Scientist: The target is a bacterial NUDIX hydrolase.

Target sequence: MYIAAYLVLIKDGKILLSKRKDTGYQDGNFSLVSGHFDGAETAKQCIIREAKEEANIKLTLDATNEVHVLHQLCPDKEYMGVFLKTDYWSGTIENLKPDKCDELTWFDLDNLPSNMVPEISSALENIKNGIFYSEFGW

Starting minibinder: MRFDDLSPEERRLVDRYLREIVSSGSSGKSLKEAFIEVLDEYSRAPGASPRAREFLRYLRERFR

Predicted structure:
Amino acid sequence: MYIAAYLVLIKDGKILLSKRKDTGYQDGNFSLVSGHFDGAETAKQCIIREAKEEANIKLTLDATNEVHVLHQLCPDKEYMGVFLKTDYWSGTIENLKPDKCDELTWFDLDNLPSNMVPEISSALENIKNGIFYSEFGW
Amino acid sequence: MRFDDLSPEERRLVDRYLREIVSSGSSGKSLKEAFIEVLDEYSRAPGASPRAREFLRYLRERFR
Repeated sequence: MYIAAYLVLIKDGKILLSKRKDTGYQDGNFSLVSGHFDGAETAKQCIIREAKEEANIKLTLDATNEVHVLHQLCPDKEYMGVFLKTDYWSGTIENLKPDKCDELTWFDLDNLPSNMVPEISSALENIKNGIFYSEFGW
Repeated sequence: MRFDDLSPEERRLVDRYLREIVSSGSSGKSLKEAFIEVLDEYSRAPGASPRAREFLRYLRERFR
């Protein structure tokens, strides 16, 4: 099983989305700043690292909290996604991975793009409704 | 077993324990270790739901 962390970054009613490019999965569709982790990192440590590496964003452990867990089944793999929301962040947003990310863009929470990665769209709706655990692809 | 097969109360309990499990990694524990500890604690609590515990054990086995 694979484990990934996802950043739910909200400012002034907008969420930061990351458009996938040349990853081999859901390219052209919006997801979140994210990355895989293992037993060497916690979900918080992973998303703090990924936010800095992908988007030039500094997060802190104290301000960053788990808000959702997604258990997903794909045809050839199973994974658990941990979604973390942050209350405080700093830095100037910059696309530091242009080979795998086409853009980092703010969207209104009530007007998300039509080309969302389906499981991310599902997770965001569940987060909005206060649901902590969900399943996708089963 | 699917999460949606649980009652609303059973799902709420699973949510509570999953939140504890996934946040416990800050203490240096693996998710597997955190599942073991939380399941042990939950099994001793008065009124523990057998189906909620069974679901958490199912999730634990997926991590290996």

The structures and outcomes we discuss are all computed, and none has been checked by experiment.

In the first round, is this binder improved by F3L, R19E and V22E?

Colleague: It appears not; predicted binding worsens sharply. In the starting design, our reference, binder Phe3 lies against target Tyr133 and Glu135, Arg19 against target Phe132, and Val22 against target Glu66 and Phe132. The variant has no reliable placement on the target. A glutamate beside Glu66 may be repelled, but the three changes can't be separated.

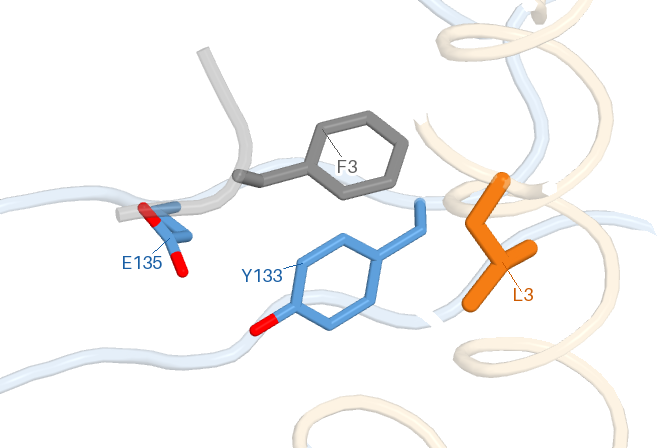
F3L beside target Tyr133 and Glu135, overlaid on the earlier pose, with the old side chain gray, the new one orange and target residues blue. These views use one predicted model apiece and draw its polar contacts as dashes; a bond that most other predictions lack is treated as absent in the text.

Scientist: If F55V and F63L went into the binder, would the complex be more or less stable?

Colleague: Much less stable, by prediction. Binder Phe55 rests on target Tyr133, and the shorter valine loses that contact. Leu63 still meets target Ile3 and Met80 and adds Met1, while binder Leu31 and Phe35 pick up contacts. These gains may not make up for removing two aromatic rings.

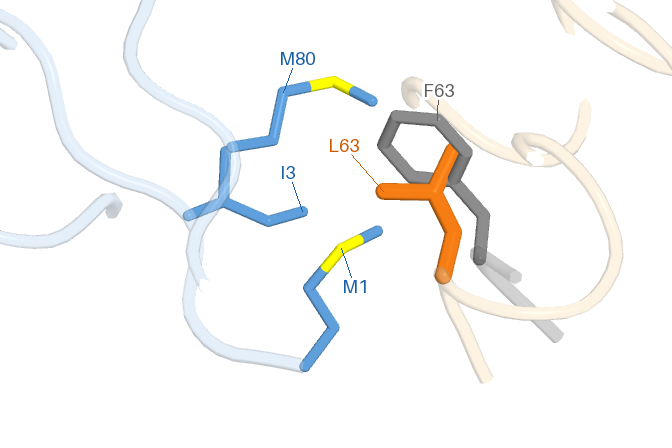
F63L with target Met1, Ile3 and Met80.

Scientist: Would R19E, S23A and F63Y make it a weaker binder?

Colleague: Yes, a weaker binder is predicted. Binder Glu19 still lies on target Phe132, and Ala23 gives up only a glancing contact with target Glu66. Tyr63 keeps target Ile3 but trades Met80 for Met1, so its hydroxyl may suit this nonpolar patch poorly. The starting design remains the reference.

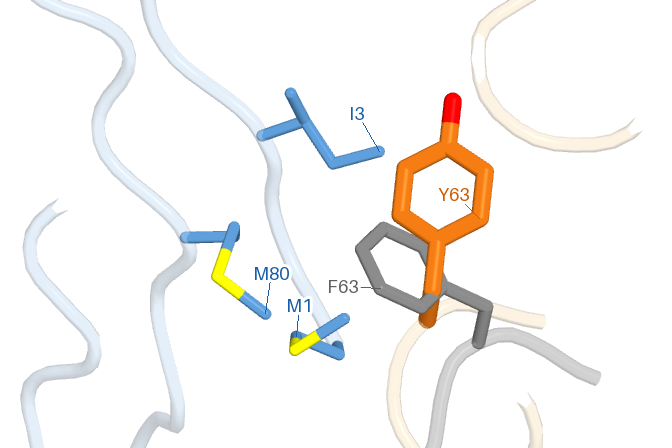
F63Y with target Met1, Ile3 and Met80.

Scientist: Good or bad for binding: F3V, R19L and S30T?

Colleague: Good, according to the prediction, and this becomes the reference. Binder Val3 preserves the packing on target Tyr133 and Glu135, along with the hydrogen bond to the Glu135 backbone. Leu19 offers target Phe132 a nonpolar partner in place of a charged one, and Thr30 newly reaches target Gly39.

Elsewhere, binder Arg11 gains a hydrogen bond to the Tyr133 backbone and Val22 reaches target Val82, though binder Leu59 leaves Tyr133 and Arg62 leaves target Met1. The credit belongs to the set as a whole.

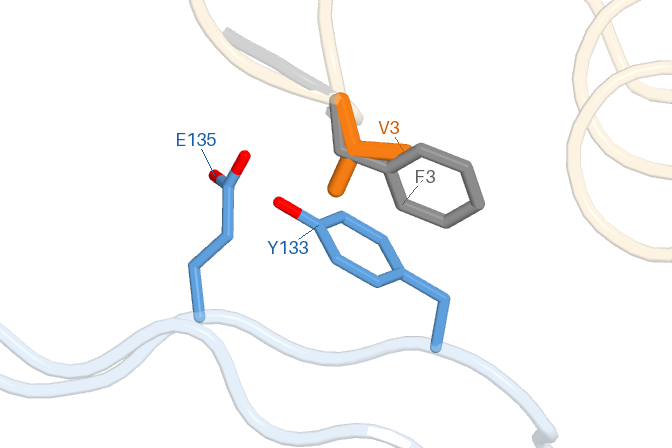
F3V with target Tyr133 and Glu135.

Scientist: Predict the consequence of L18S, V22M and K32N for target engagement.

Colleague: Probably far weaker engagement, with no dependable pose. In the reference, binder Leu18 covers target Tyr133, Val22 fits against target Glu66, Val69 and Val82, and Lys32 leans on target Ile3. Serine and asparagine supply less nonpolar surface, and methionine may be too long for the space valine occupies.

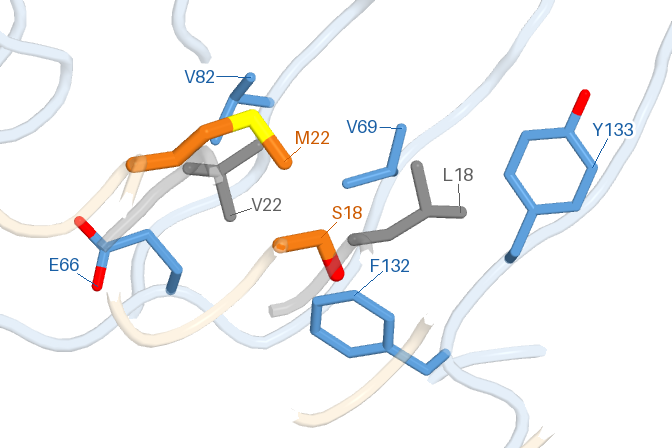
V22M and L18S, overlaid on the earlier pose, with target Glu66, Val69, Val82, Phe132 and Tyr133.

Scientist: Would the binder bind better or worse after K32R and Y58E?

Colleague: Better, as modelled, so both changes join the reference. The contacts at these positions don't explain it. Binder Arg32 only grazes target Met1 and Ile3, where lysine rested on Ile3, and Glu58 loses the tyrosine's faint contact with target His71 and Trp138. The gain may be indirect, since binder Ser26 now hydrogen-bonds to the backbone of target Ala40 and Leu59 settles on His71.

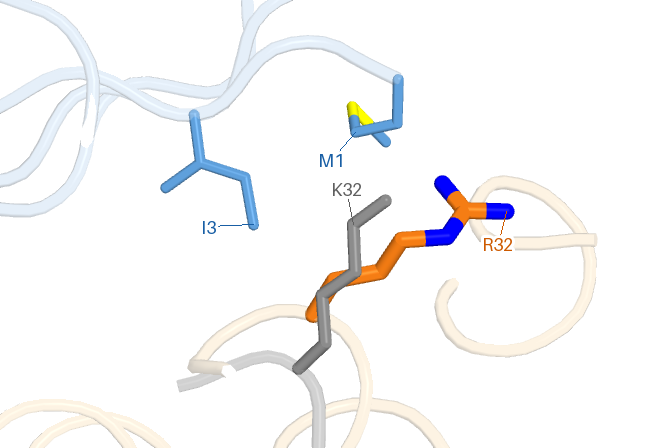
K32R with target Met1 and Ile3.

Scientist: Is this binder improved by V3I and D15S?

Colleague: It appears not; computed binding worsens. Binder Ile3 makes the same contacts as valine, and Ser15 meets target Phe132 as aspartate does. However, the hydrogen bonds from binder Arg11 and Ser26 disappear, as does the contact between Leu59 and target His71. The changes may shift how the binder sits.

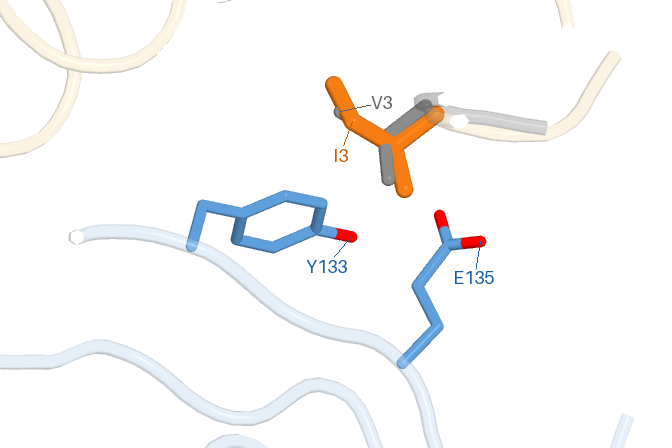
V3I with target Tyr133 and Glu135.

Scientist: With R11K, F35L and F63W in the binder, would the complex be more or less stable?

Colleague: Far less stable, the prediction says. Binder Lys11 fails to keep arginine's hydrogen bond to the target Tyr133 backbone. Leu35 still touches target Met80, with a smaller side chain. Trp63 gains a hydrogen bond to target His71 but leaves Ile3, and binder Arg62 loses its own contact with His71. The larger ring may crowd its neighbour.

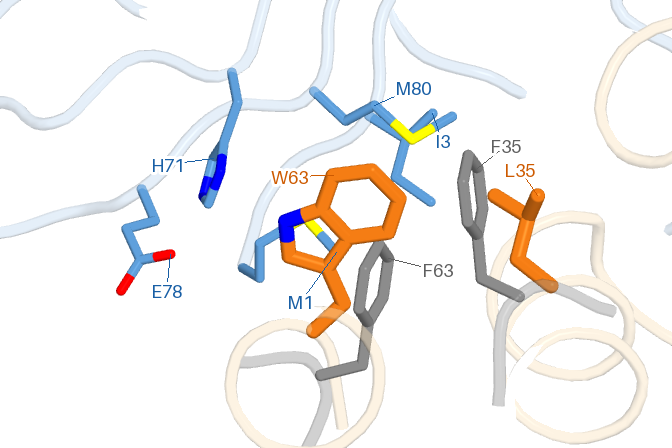
F63W and F35L with target Met1, Ile3, His71, Glu78 and Met80.

Scientist: I was wondering whether G28A and L31T make this a weaker binder.

Colleague: Yes, it is expected to be much weaker. Binder Ala28 loses glycine's light touch on target Ala40. Leu31 spans target Ile3 and Phe37, whereas threonine keeps Phe37, drops Ile3 and turns to Ala43, hydrogen-bonding to its backbone. Despite some new packing elsewhere, binder Val22 comes away from target Val69 and Val82. A small polar residue may be a poor substitute for a long nonpolar one at 31.

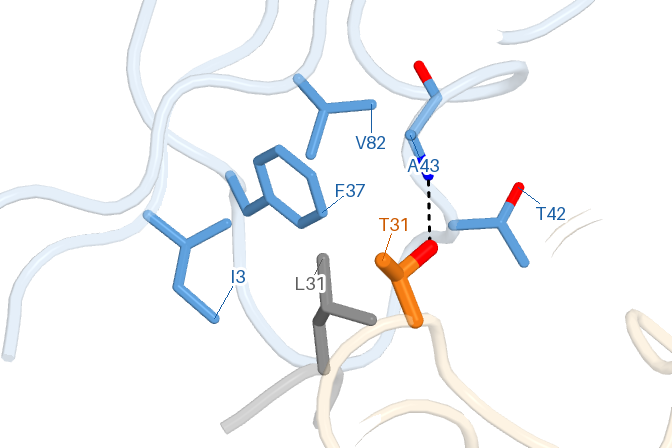
L31T with target Ile3, Phe37, Thr42, Ala43 and Val82.

Scientist: Good or bad for binding: L19M and R62Y?

Colleague: Bad, in the prediction. Binder Met19 sits on target Phe132 as leucine does. Tyr62 keeps arginine's packing against target His71, Glu78 and Trp138 and adds Met1, but a neutral ring cannot form the salt bridge with Glu78. That lost charge pair is a plausible cause, though the Ser26 hydrogen bond also goes.

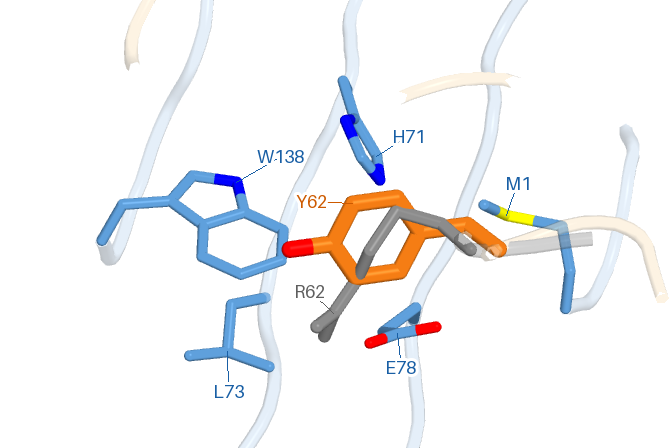
R62Y with target Met1, His71, Leu73, Glu78 and Trp138.

Scientist: What do you predict for target engagement with R2H, R11Y and F63Y?

Colleague: Probably much weaker engagement, and the binder's placement becomes uncertain. In the reference, binder Arg2 forms a salt bridge with target Glu135 and lies against Trp138. Histidine is shorter and mostly uncharged, so it is unlikely to do the same. The other changes disturb the binder's link to the target Tyr133 backbone and its fit against Met1, Ile3 and Met80.

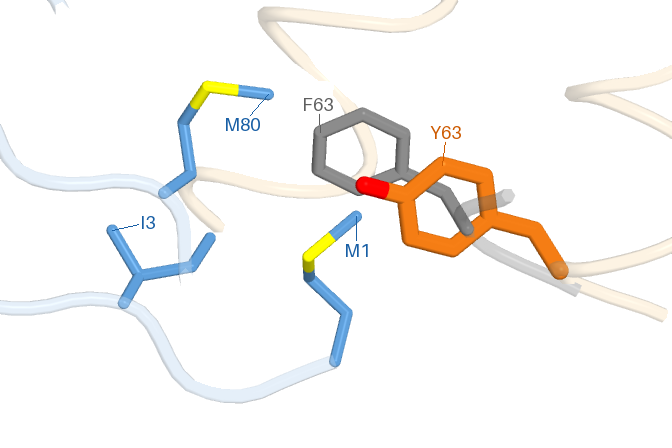
F63Y, overlaid on the earlier pose, with target Met1, Ile3 and Met80.

Scientist: Would it bind better or worse after R11Y and R32Q?

Colleague: Far worse, going by the prediction. Binder Tyr11 retains the hydrogen bond to the target Tyr133 backbone, and Gln32 loses only marginal contacts with target Met1 and Ile3. Binder Arg62 also slips off target His71. That seems little for so large a drop. Both changes remove positive charge, which could matter against a target with several acidic residues at this site.

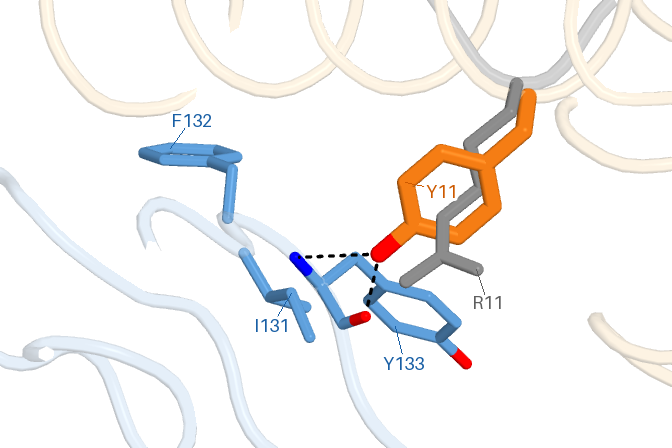
R11Y with target Ile131, Phe132 and Tyr133.

Scientist: Is the binder improved by R2S, R11M and F55I?

Colleague: It appears not; predicted binding falls steeply, and no trustworthy pose emerges. Binder Ser2 has no charge to pair with target Glu135, Met11 lacks arginine's hydrogen-bond donors, and Ile55 removes a ring from target Tyr133. All three act on the same target strand, so their effects may compound.

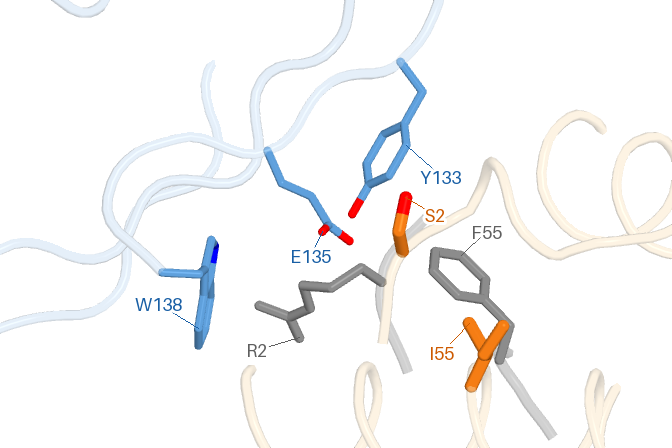
R2S and F55I with target Tyr133, Glu135 and Trp138.

Scientist: If T30S and F63L went in, would the complex be more or less stable?

Colleague: Less stable, as computed. Binder Thr30 only brushes target Gly39 and Ala40, and serine still brushes Ala40. Leu63 keeps target Met1 and Ile3 but loses Met80, which binder Leu59 now touches. The Ser26 hydrogen bond and Arg62's contact with target His71 go too. Leucine did reach Met80 in the second round, so phenylalanine's apparent advantage may lie in its overall shape.

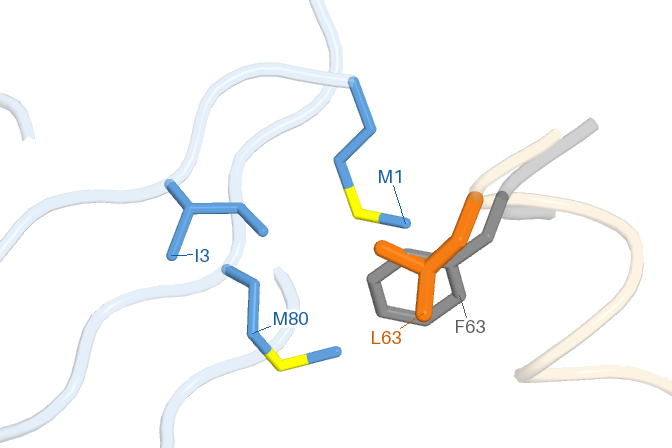
F63L with target Met1, Ile3 and Met80.

Scientist: Might you tell me whether R2L and L19R make it a weaker binder?

Colleague: Yes, far weaker by prediction. Binder Leu2 still lies against target Glu135 and Trp138, but without the salt bridge. Arg19 puts a charge back beside target Phe132. Binder Asp15 gains hydrogen bonds to the backbone of Phe132 and Tyr133, yet Val22 loses target Val69 and Val82, which suggests the first helix sits differently.

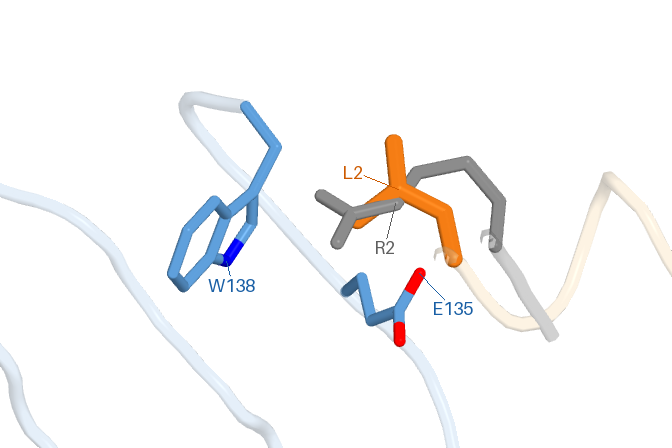
R2L with target Glu135 and Trp138.

Scientist: Good or bad for binding: R2W and F55Y?

Colleague: Very bad, as modelled. Binder Trp2 keeps contact with target Trp138 but gives up Glu135, salt bridge included. Tyr55 stays on target Tyr133 and adds hydrogen bonds to Tyr133 and Glu135. Either those bonds don't repay the lost charge pair, or placing a hydroxyl there has its own cost.

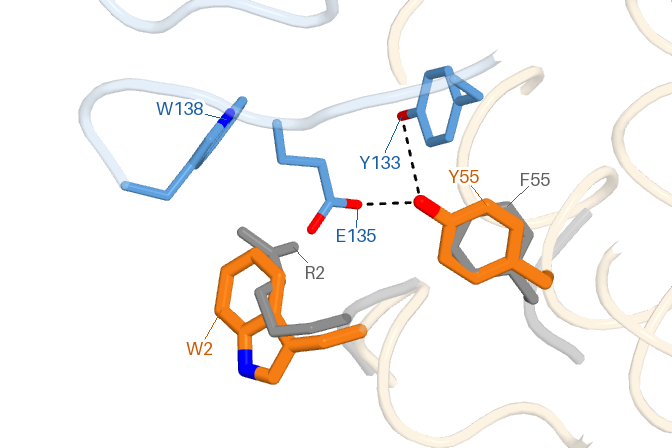
R2W and F55Y with target Tyr133, Glu135 and Trp138.

Scientist: Predict the consequence of R2I and R32E for engagement.

Colleague: Probably far weaker engagement. Binder Ile2 hardly reaches target Glu135 and no longer meets Trp138, while Glu32 has no lasting contact with the target. Binder Leu59 takes over from Phe35 at target Met80. Losing the salt bridge while reversing another positive charge plausibly suits this acidic target poorly.

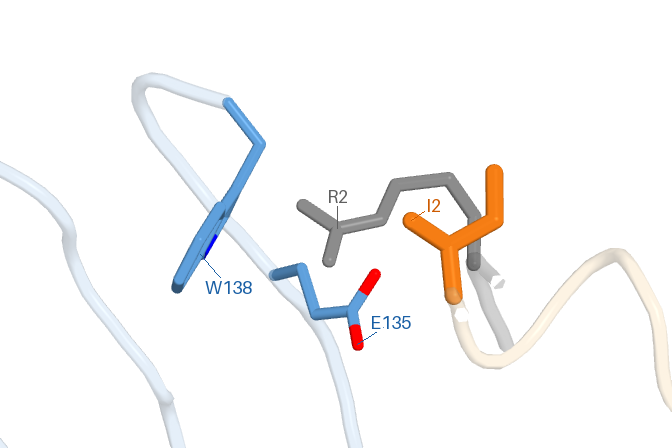
R2I with target Glu135 and Trp138.

Scientist: Would the binder bind better or worse after S27T and L31M?

Colleague: Better, the prediction says, and this is the new reference. Binder position 27 makes no stable target contact as either residue. Met31 meets target Ile3 and Phe37 just as leucine does, and its longer, flexible side chain may fit them more closely, though the contacts alone don't show why. The Ser26 hydrogen bond is lost here too, so it seems dispensable.

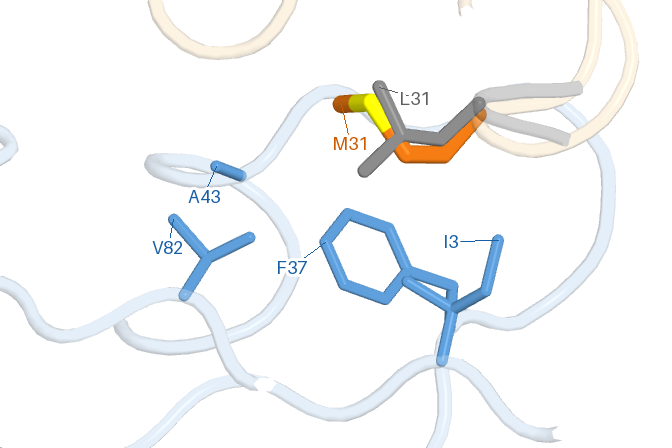
L31M with target Ile3, Phe37, Ala43 and Val82.

Scientist: Is this binder improved by L19R, T30S and M31L?

Colleague: It appears not; predicted binding worsens greatly. Binder Arg19 still meets target Phe132, which Leu18 now touches as well. Leu31 keeps target Ile3 and Phe37, and Ser30 loses a faint contact with target Gly39 and Ala40. The contacts explain little, but each change undoes part of an earlier gain, and arginine may again suit Phe132 less well than leucine.

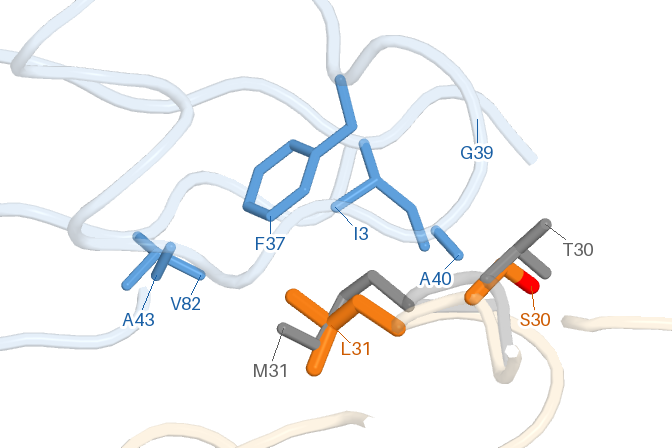
M31L and T30S with target Ile3, Phe37, Gly39, Ala40, Ala43 and Val82.

Scientist: Which design comes out best overall?

Colleague: The reference from the eighteenth round, which carries F3V, R19L, S27T, S30T, L31M, K32R and Y58E. It is predicted to bind far better than the starting design, with a confidently modelled interface.

Final sequence: MRVDDLSPEERRLVDRYLLEIVSSGSTGKTMREAFIEVLDEYSRAPGASPRAREFLRELRERFR

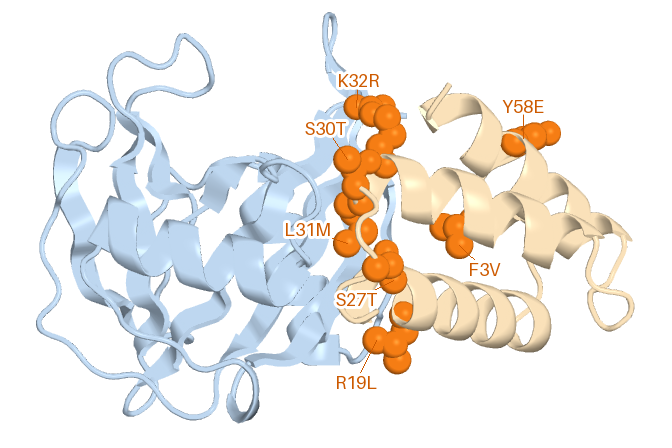
The whole final complex, with the target pale blue, the binder pale orange and the side chains that differ from the start as orange spheres.

Scientist: So what does this target want from a binder?

Colleague: The predictions favor nonpolar packing flanked by arginines, although every round combines changes, so preferences at single positions are inferences.

Around target Phe132, Tyr133 and Glu135, they favor a compact valine at binder position 3, leucines at 18 and 19, aspartate at 15 and phenylalanine at 55. Binder Val22 fits against target Glu66, Val69 and Val82. The patch formed by target Met1, Ile3, Phe37 and Met80 suits methionine at binder position 31 and phenylalanines at 35 and 63, while binder Leu59 covers target His71.

Among the arginines, binder Arg2 pairs with target Glu135 and Arg62 with target Glu78, and both also lie against Trp138. In the final model, binder Arg11 and Arg32 hydrogen-bond to the backbones of target Tyr133 and Met1, respectively.

The predictions argue against replacing those arginines, putting a charge at binder position 19 or 22, placing small polar residues at 18 or 31, and swapping Phe55 or Phe63, even for another aromatic. They also give little reason to trade packing or a salt bridge for a new hydrogen bond, since the variants that do so are all predicted to bind worse.